Side-chain swaps in a minibinder against a phosphotransferase

The target, a phosphotransferase from Actinomycetota: MRHAGFDNASFPVGIDEDGRERLVFIEGQVPVPPYPPWSQSDTVLASIARLLRGLHDSARGFDPQGLSWDDALADPAGGTLVCHNDVCPENVVFFDGIALALIDFEFAAPGRPVYDLAHLARLCVPIEDDVDQARLGWRPADRPARLRLIADAHGLDRDGRAELFTAMNDAIARVEAAVRRSVDAGDPNAVAMWNRTGGSECYDRRRRWWTDHNDEFAAALL

The starting binder, 64 residues long: MKKTEKTEDVVYFLYDDGDNVFFAIYNLKTKRLFLFFLRKAEGLKGISYEYDPEEDELYVYLEY

Here is the predicted structure of the unmutated complex.
């Protein structure tokens, strides 16, 4: 699903896909790849993590049972708290450089707060190999320190940080599985993206990168 | 404030503690869920919502 823009008073937020569109009109800045430098600061990153903590705190009274949830990026460990599961910079509306709102909950599902934060880490620290970093416009940064920053900003204790690290592996694996499922099902957009980004070789490269670097992230986080 | 309501067409949940707004609408016919989360920033004066259950569309407006 893609967001189509709101036109006359603010930055548009896109919508898409078959049947009915979900429209969210919010005034603010939404960074898109290649991500602008202002969206890559530690201050911006911390504000996204604080925004996500706010979601988790605010949603505790909401009963997710009996509802129909998308499964593509859902926490494989399960859970009872609404997770966004796709917190990338373009799903955050900023005002004056501070994260204001989360949008595009199309992958939301019940799960663990640390799993949701694992997706944020994947997308905003980011946990990306050199090819994907260049494609998305990410500038050099101390990414292990940025992982610690989001754990600090979300307010995780020592046990939560250990869980976050485990959940990062779960999130990385879940994304690959979801993409492969959509490609195998013949979704035209998924197939086009798969071919554009290198297919299995892309995911082999991502896995190698994580294997080579995860110790640095564990050391900074724990 | 926490409010949960159910009609024939929707289940509605709103949480608003003055700083954070979490809003969920579940359309019982289409099985679609609209979620929205906002942390109120200085200068934000109000939020209004417009949900059309027949069109399954949610509009959220921020007033500064």
């Amino acid at each position: 699903m893609r967001h189509a823009g709101f036109d006359n008073a603010s930055f548009p937020v896109g919508i898409d896909e078959d049947g009915r569109e979900r429209l969210v009109f919010i005034e603010g800045q939404v960074p898109v790849p290649p991500y602008p430098p202002w969206s890559q600061s530690d201050t911006v990153l911390a504000s996204i993590a604080r925004l996500l903590r706010g979601l988790h705190d605010s949603a505790r009274g909401f009963d997710p049972q009996g509802l129909s949830w998308d499964d593509a990026l859902a926490d494989p460990a399960g859970g009872t708290l609404v997770c966004h599961n796709d917190v990338c910079p373009e799903n955050v509306v900023f005002f004056d450089g501070i994260a204001l709102a989360l949008i595009d909950f199309e992958f939301a599902a019940p799960g663990r707060p640390v799993y949701d934060l694992a997706h944020l880490a994947r997308l905003c620290v980011p946990i990306e190999d050199d090819v994907d970093q260049a494609r998305l416009g990410w500038r050099p940064a101390d990414r292990p320190a940025r992982l610690r920053l989001i754990a600090d900003a979300h307010g995780l204790d020592r046990d939560g940080r250990a869980e976050l690290f485990t959940a990062m592996n779960d999130a990385i694996a879940r994304v690959e599985a979801a993409v492969r499922r959509s490609v195998d099902a013949g979704d035209p957009n998924a197939v086009a993206m798969w071919n554009r980004t290198g297919g299995s070789e892309c995911y082999d490269r991502r896995r190698r990168w994580w294997t080579d670097h995860n110790d640095e992230f564990a050391a900074a986080l724990l | 404030m926490k409010k949960t309501e159910k009609t024939e067409d929707v289940v509605y949940f709103l949480y608003d503690d003055g700083d954070n707004v979490f809003f969920a609408i579940y359309n019982l016919k289409t099985k679609r869920l609209f979620l929205f989360f906002l942390r109120k920033a200085e200068g934000l004066k109000g939020i209004s919502y417009e949900y059309d259950p027949e069109e399954d569309e949610l509009y959220v407006y921020l007033e500064y």

The target's site includes a helix bearing Leu51, Gly54, Leu55 and Ser58, strands bearing Leu23 to Phe25 and Leu100 to Leu102, and loops bearing Phe62, Trp69 and Phe105. All structures and binding effects here are computed, not measured. Each round swaps binder residues in the parent, the best design so far, and is compared with it.

Q: Binder Leu58 only grazes target Leu23 and Val24. How would Leu58 to Met change predicted engagement?

A: It leaves it about unchanged. Met grazes the same residues, and binder Val60 gains contact with target Val24. This peripheral position seems to accept either hydrophobic chain. The parent stays.

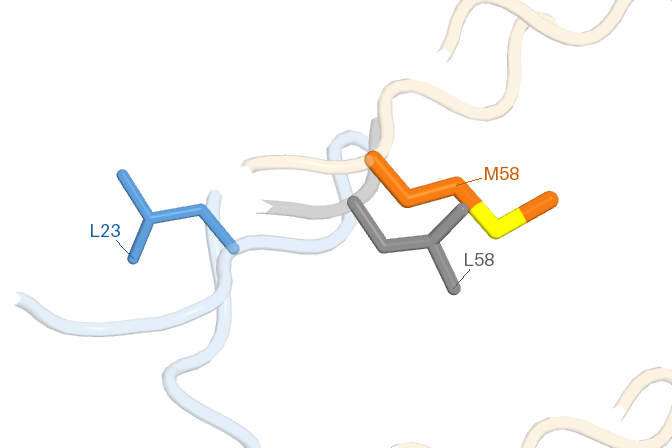
Leu58 to Met beside target Leu23, with the old side chain gray, the new one orange and target residues blue. The close-ups each come from a single predicted structure, whose polar contacts are dashed; the text follows the consensus of the predictions, so the two can differ.

Q: Binder Phe13 rests on target Gly61 and Phe62, Arg32 lies near the like-charged target Arg20 and Arg22, and Phe36 touches target Ile26. What is the expected outcome of Phe13 to Leu, Arg32 to Lys and Phe36 to Trp?

A: Probably much diminished binding, with no reliable pose. Losing one ring or enlarging another could spoil the fit, and Lys keeps the positive charge, but the effects cannot be separated.

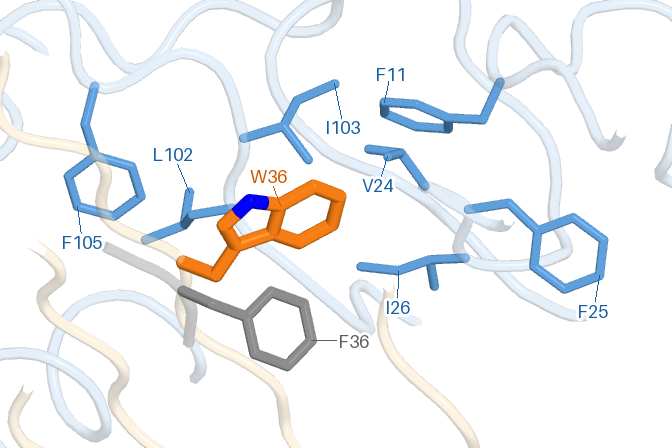
Phe36 to Trp, with target Ile26, Leu102 and Phe105.

Q: Binder Phe37 nestles against target Leu51, Gly54, Leu55, Ser58 and Leu102, and its backbone hydrogen-bonds to that of Leu102. Is the interaction likely to be reinforced by Phe37 to Pro?

A: No, it is likely undermined severely, and no dependable pose emerges. Proline removes the ring, lacks a backbone NH and suits strands poorly, so packing and strand pairing probably suffer together.

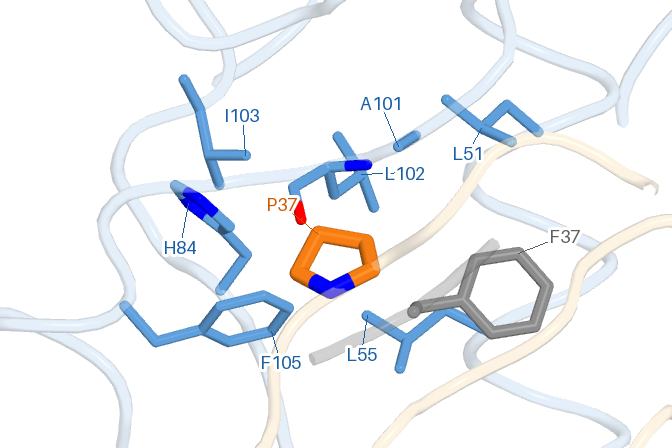
Phe37 to Pro, overlaid on the parent's pose, with target Leu51, Leu55 and Leu102.

Q: Binder Leu38 lies against target Leu100 and Ala101, Glu55 has no steady contact, and Glu57 brushes target Leu23. How would Leu38 to Gln, Glu55 to Gln and Glu57 to Ile change engagement?

A: It is predicted to weaken sharply, leaving the binder's placement uncertain. A polar amide on a hydrophobic patch is a plausible cause, though the other swaps may contribute.

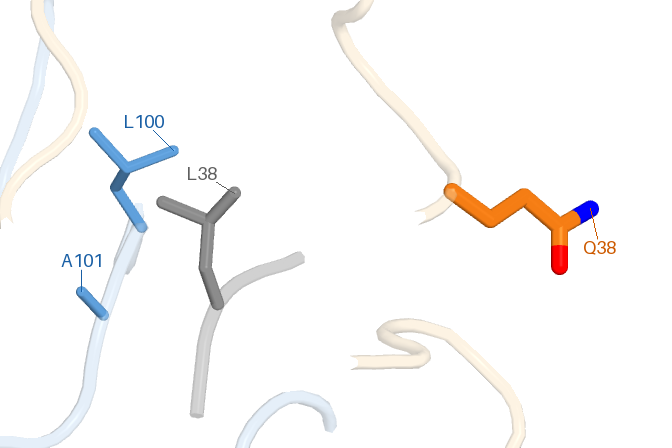
Leu38 to Gln, overlaid on the parent's pose, with target Leu100 and Ala101.

Q: Binder Tyr59 leans on target Phe25. What is the expected outcome of Tyr59 to Val?

A: Probably unchanged binding. Val has no steady target contact, which suggests that the aromatic contact adds little. The parent is retained.

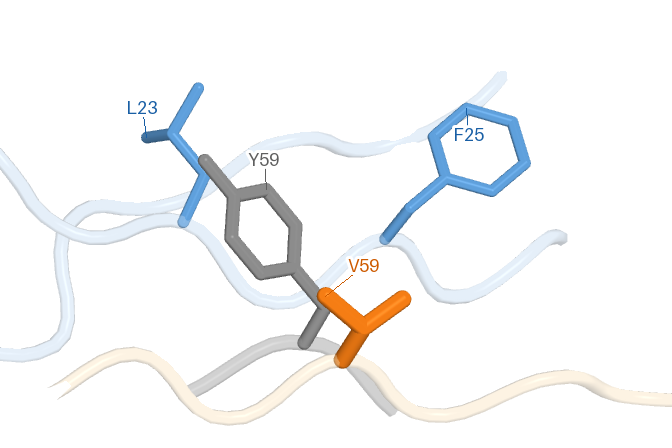
Tyr59 to Val, near target Leu23 and Phe25.

Q: Binder Tyr64, at the chain's end, touches target Glu27 and Phe95. Is the interaction likely to be reinforced by Tyr64 to Phe?

A: Yes, likely reinforced. Phe keeps the contact with target Phe95 and loses that with Glu27. Without its hydroxyl, the ring may settle more easily against a nonpolar neighbor. This design becomes the parent.

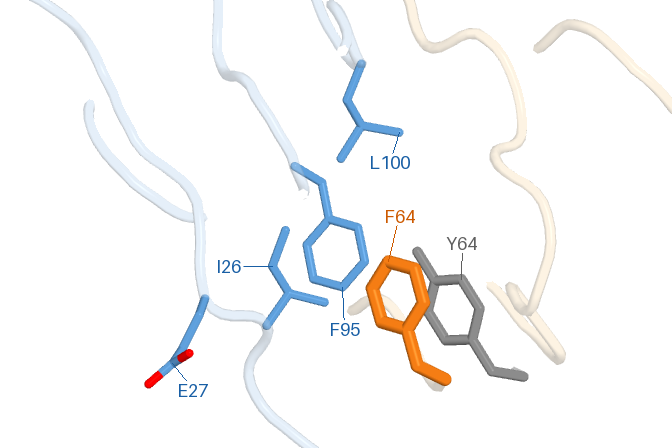
Tyr64 to Phe, with target Glu27, Phe95 and Leu100.

Q: Binder Leu38 covers target Leu100 and Ala101. How would Leu38 to Ile change modelled engagement?

A: It stays about the same. The pose shifts, but Ile meets the same residues, so the patch apparently tolerates either branching pattern. The swap is not kept.

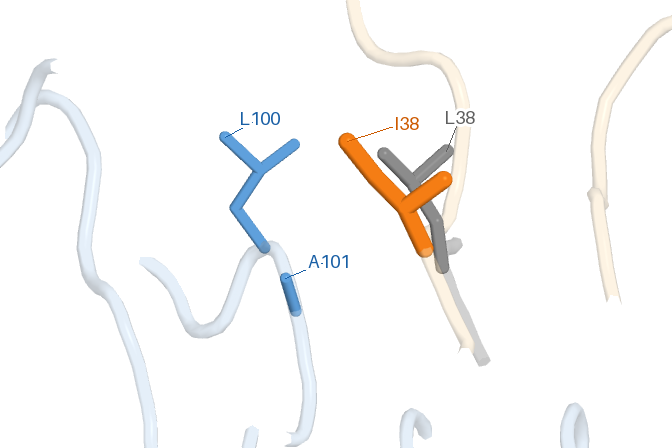
Leu38 to Ile, beside target Leu100 and Ala101.

Q: Binder Ala41 skims target Leu100, Ser48 and Tyr51 have no steady contact, and Leu62 touches target Ile26. What is the expected outcome of Ala41 to Met, Ser48 to Glu, Tyr51 to Gln and Leu62 to Ile?

A: Probably diminished binding. In a shifted pose, Met41 reaches target Phe95 and Leu100, Glu48 meets target Val24, Gln51 meets target Leu23, and Ile62 adds target Leu100. Binder Val60 also touches target Val24 and pairs with the backbone of target Phe25. These gains do not explain the decline, although polar groups against hydrophobic residues may be costly.

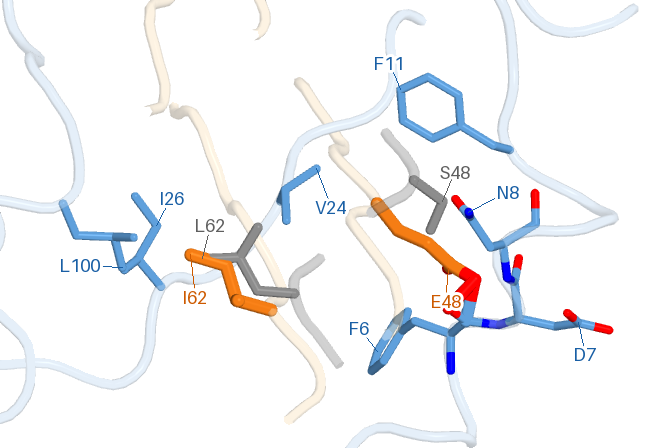
Leu62 to Ile and Ser48 to Glu, with target Val24, Ile26 and Leu100.

Q: Binder Phe23 has no steady contact. Leu33 touches target Leu67 and Trp69, Leu35 touches target Trp69 and Phe105, and Phe36 grazes target Ala101, Leu102 and Phe105. Is the interaction likely to be reinforced by Phe23 to Leu, Leu33 to Ile, Leu35 to Asn and Phe36 to Tyr?

A: No, it is likely undermined badly, with no trustworthy pose. Polar Asn against aromatic rings is a reasonable suspect, but it is never tested alone.

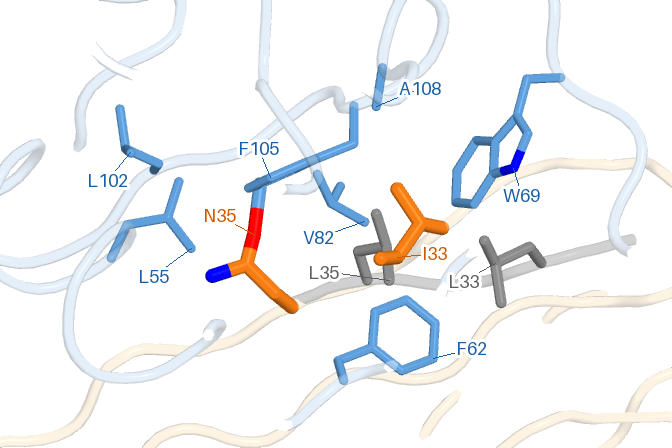
Leu33 to Ile and Leu35 to Asn, with target Phe62, Trp69 and Phe105.

Q: Binder Tyr15 touches target Ser58, Phe37 sits between the target helix and Leu102, Arg39 pairs with the backbone of target Leu100, and Leu62 touches target Ile26. How would Tyr15 to Arg, Phe37 to Tyr, Arg39 to Met and Leu62 to Ile change engagement?

A: It is predicted to weaken. The pose shifts, and Tyr37 keeps its backbone bond but loses its packing with target Leu102. Arg15 adds a hydrogen bond to the backbone of target Arg60, Met39 adds target Leu51, and Ile62 stays on target Ile26. Binder Tyr26 gains target Ser68, while binder Leu33 loses target Leu67. The hydroxyl at 37 may suit its nonpolar surroundings poorly, though it is not isolated.

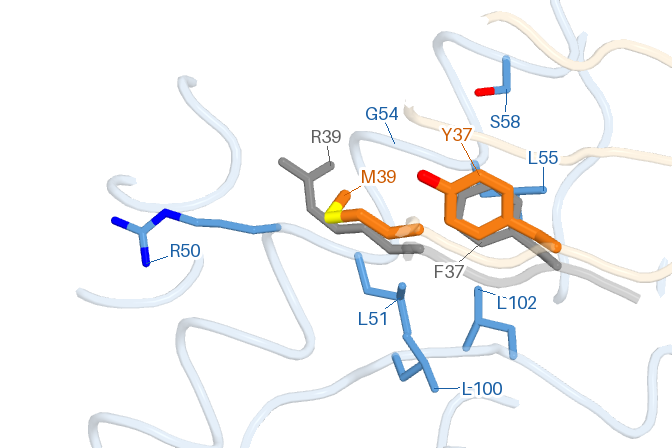
Phe37 to Tyr and Arg39 to Met, with target Leu51, Leu55, Leu100 and Leu102.

Q: Binder Phe34 and Ile47 have no steady contact, Phe37 lies against the target helix and Leu102, and Phe64 touches target Phe95. What is the expected outcome of Phe34 to Lys, Phe37 to Asn, Ile47 to Leu and Phe64 to Gln?

A: Probably far weaker binding, and the pose is unresolved. Trading aromatic rings for polar chains likely strips away hydrophobic packing. Position 37 is a suspect, given round 3.

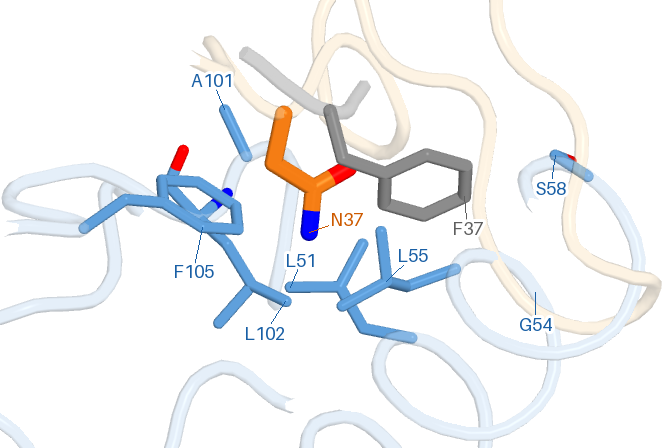
Phe37 to Asn, overlaid on the parent's pose, with target Leu51, Leu55 and Leu102.

Q: Binder Val10 has no steady contact, Leu35 meets target Trp69 and Phe105, and Tyr61 touches target Arg22. Is the interaction likely to be reinforced by Val10 to Tyr, Leu35 to Ile and Tyr61 to Phe?

A: No, likely left as is. In a shifted pose, Ile35 keeps both aromatic partners, Tyr10 and Phe61 have no steady contact, and binder Arg39 gains target Leu51. Ile seems an adequate hydrophobic stand-in. The parent stays.

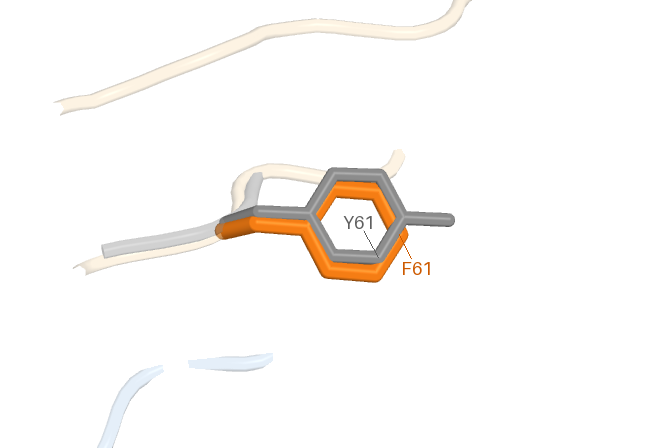
Tyr61 to Phe, with the parent overlaid on the new pose and no target residue close enough to draw.

Q: Binder Tyr12 and Phe23 have no steady contact, while Phe13 rests on target Gly61 and Phe62. How would Tyr12 to Gln, Phe13 to Val and Phe23 to His change engagement?

A: It is predicted to fall steeply, with no clear placement. Val may be too short to reach target Phe62, or the other swaps may disturb the binder's own sheet.

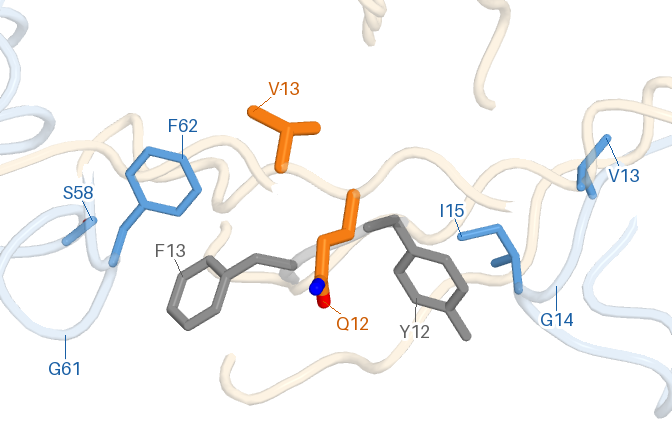
Tyr12 to Gln and Phe13 to Val, overlaid on the parent's pose, with target Ile15, Gly61 and Phe62.

Q: Binder Tyr12 makes no lasting contact with the target. What is the expected outcome of Tyr12 to Glu alone?

A: Probably greatly diminished binding, with no credible pose. The contacts do not explain this result.

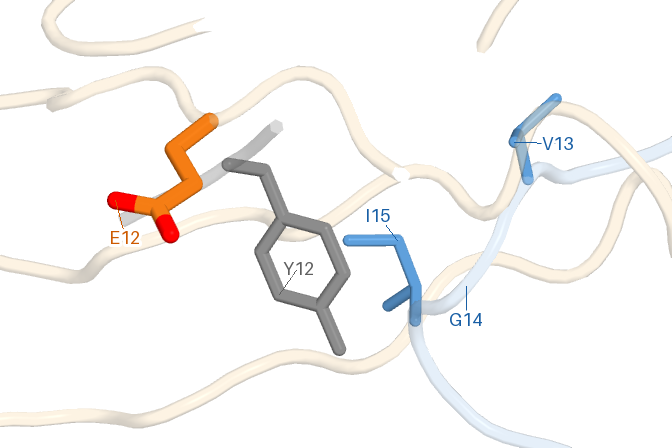
Tyr12 to Glu, overlaid on the parent's pose, near target Val13, Gly14 and Ile15.

Q: Binder Ser48 and Pro53 have no steady contact, and Tyr61 touches target Arg22. Is the interaction likely to be reinforced by Ser48 to Ala, Pro53 to Leu and Tyr61 to Val?

A: No, likely undermined heavily. The binder adopts a different pose. Leu53 lies on target Ile15 and Gly19 and bonds to the latter's backbone, Ala48 brushes target Ser10 and Leu23, and Val61 has no steady contact. Removing proline may reshape the binder's loop, but its role is not isolated.

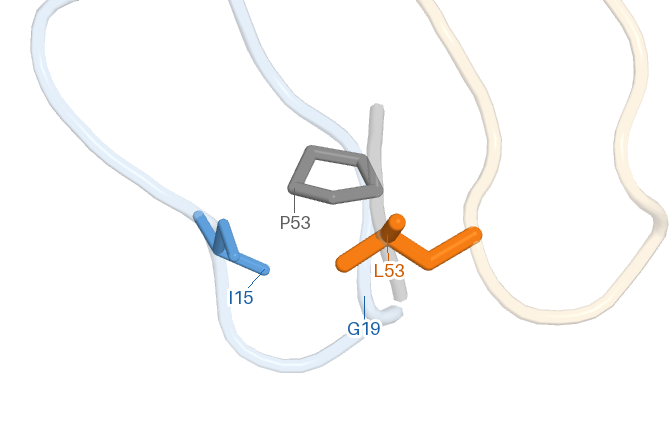
Pro53 to Leu, with the parent overlaid on the new pose, beside target Ile15 and Gly19.

Q: Binder Tyr12 has no steady contact, Leu35 meets target Trp69 and Phe105, and Leu38 meets target Leu100 and Ala101. How would Tyr12 to Glu, Leu35 to Ile and Leu38 to Ile change predicted engagement?

A: It strengthens it, and this design becomes the parent. The pose shifts: Ile35 keeps its partners, Ile38 retains only target Leu100, and binder Phe64 gains target Leu100. Glu12 still has no steady contact. Alone it was strongly unfavorable, and each Ile appeared in a neutral round, so the gain seems to depend on the combination. The contacts do not explain the reversal.

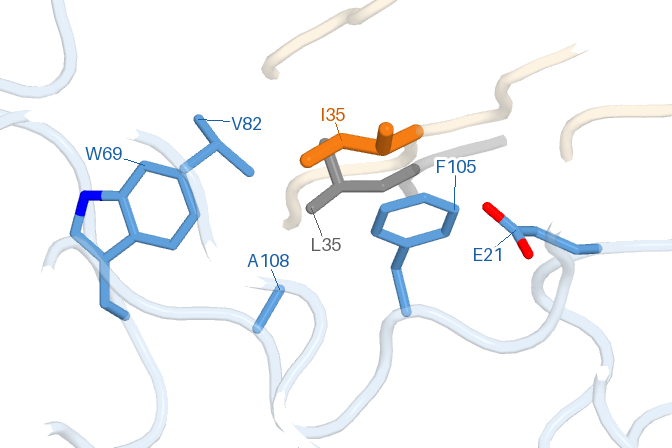
Leu35 to Ile, with target Trp69, Val82 and Phe105.

Q: Binder Val10, Val21 and Tyr61 now have no steady contact, and Ile38 touches target Leu100. What is the expected outcome of Val10 to Tyr, Val21 to Leu, Ile38 to Val and Tyr61 to Phe?

A: Probably improved binding, and all four are kept. Tyr10 and Leu21 form no steady contacts, Val38 grazes target Leu100 and Ala101, and Phe61 brushes target Phe25. Binder Tyr15 gains target Phe62, binder Phe13 loses target Gly61, and binder Tyr15 and Phe22 lose target Ser58. The gain may reflect subtle reseating, and no single swap can be credited.

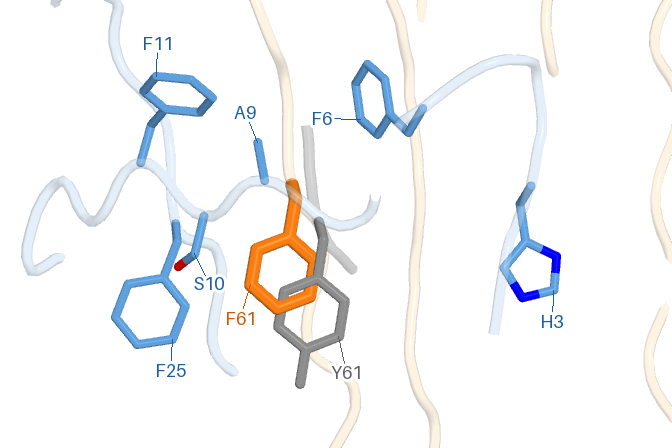
Tyr61 to Phe, with target Phe6, Phe11 and Phe25.

The best design overall comes from round 17 and carries Tyr10, Glu12, Leu21, Ile35, Val38, Phe61 and Phe64. It is predicted to bind far better than the start, with a confidently modelled interface.

Its sequence: MKKTEKTEDYVEFLYDDGDNLFFAIYNLKTKRLFIFFVRKAEGLKGISYEYDPEEDELYVFLEF

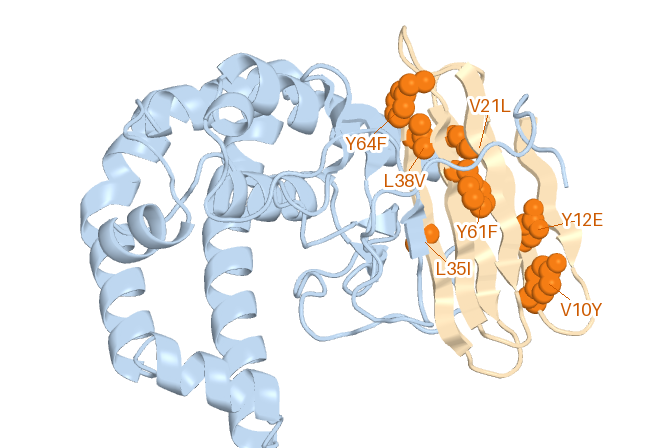
The final complex, target pale blue and binder pale orange, with side chains that differ from the start as orange spheres.

The predictions favor a hydrophobic binder strand that pairs with the target's backbone, binder 37 with target Leu102 and binder 39 with target Leu100. They favor Phe at 37 against the target helix, Leu or Ile at 35 against target Trp69 and Phe105, and Leu, Ile or Val at 38. Binder Leu33 and Tyr26 cover target Leu67, while binder Phe13, Tyr15, Phe22 and Ala24 gather around target Phe62. At 64, Phe is preferred to Tyr beside target Phe95. The final model also has a salt bridge from binder Glu55 to target Arg20, whose value is not tested alone.

The predictions disfavor proline at 37 and, on evidence from grouped swaps only, polar chains at 35, 37 and 38 or smaller ones at 13. Binder positions 58 and 59 appear tolerant. Extra contacts do not guarantee a predicted gain, and a swap such as Tyr12 to Glu can fare very differently depending on what accompanies it.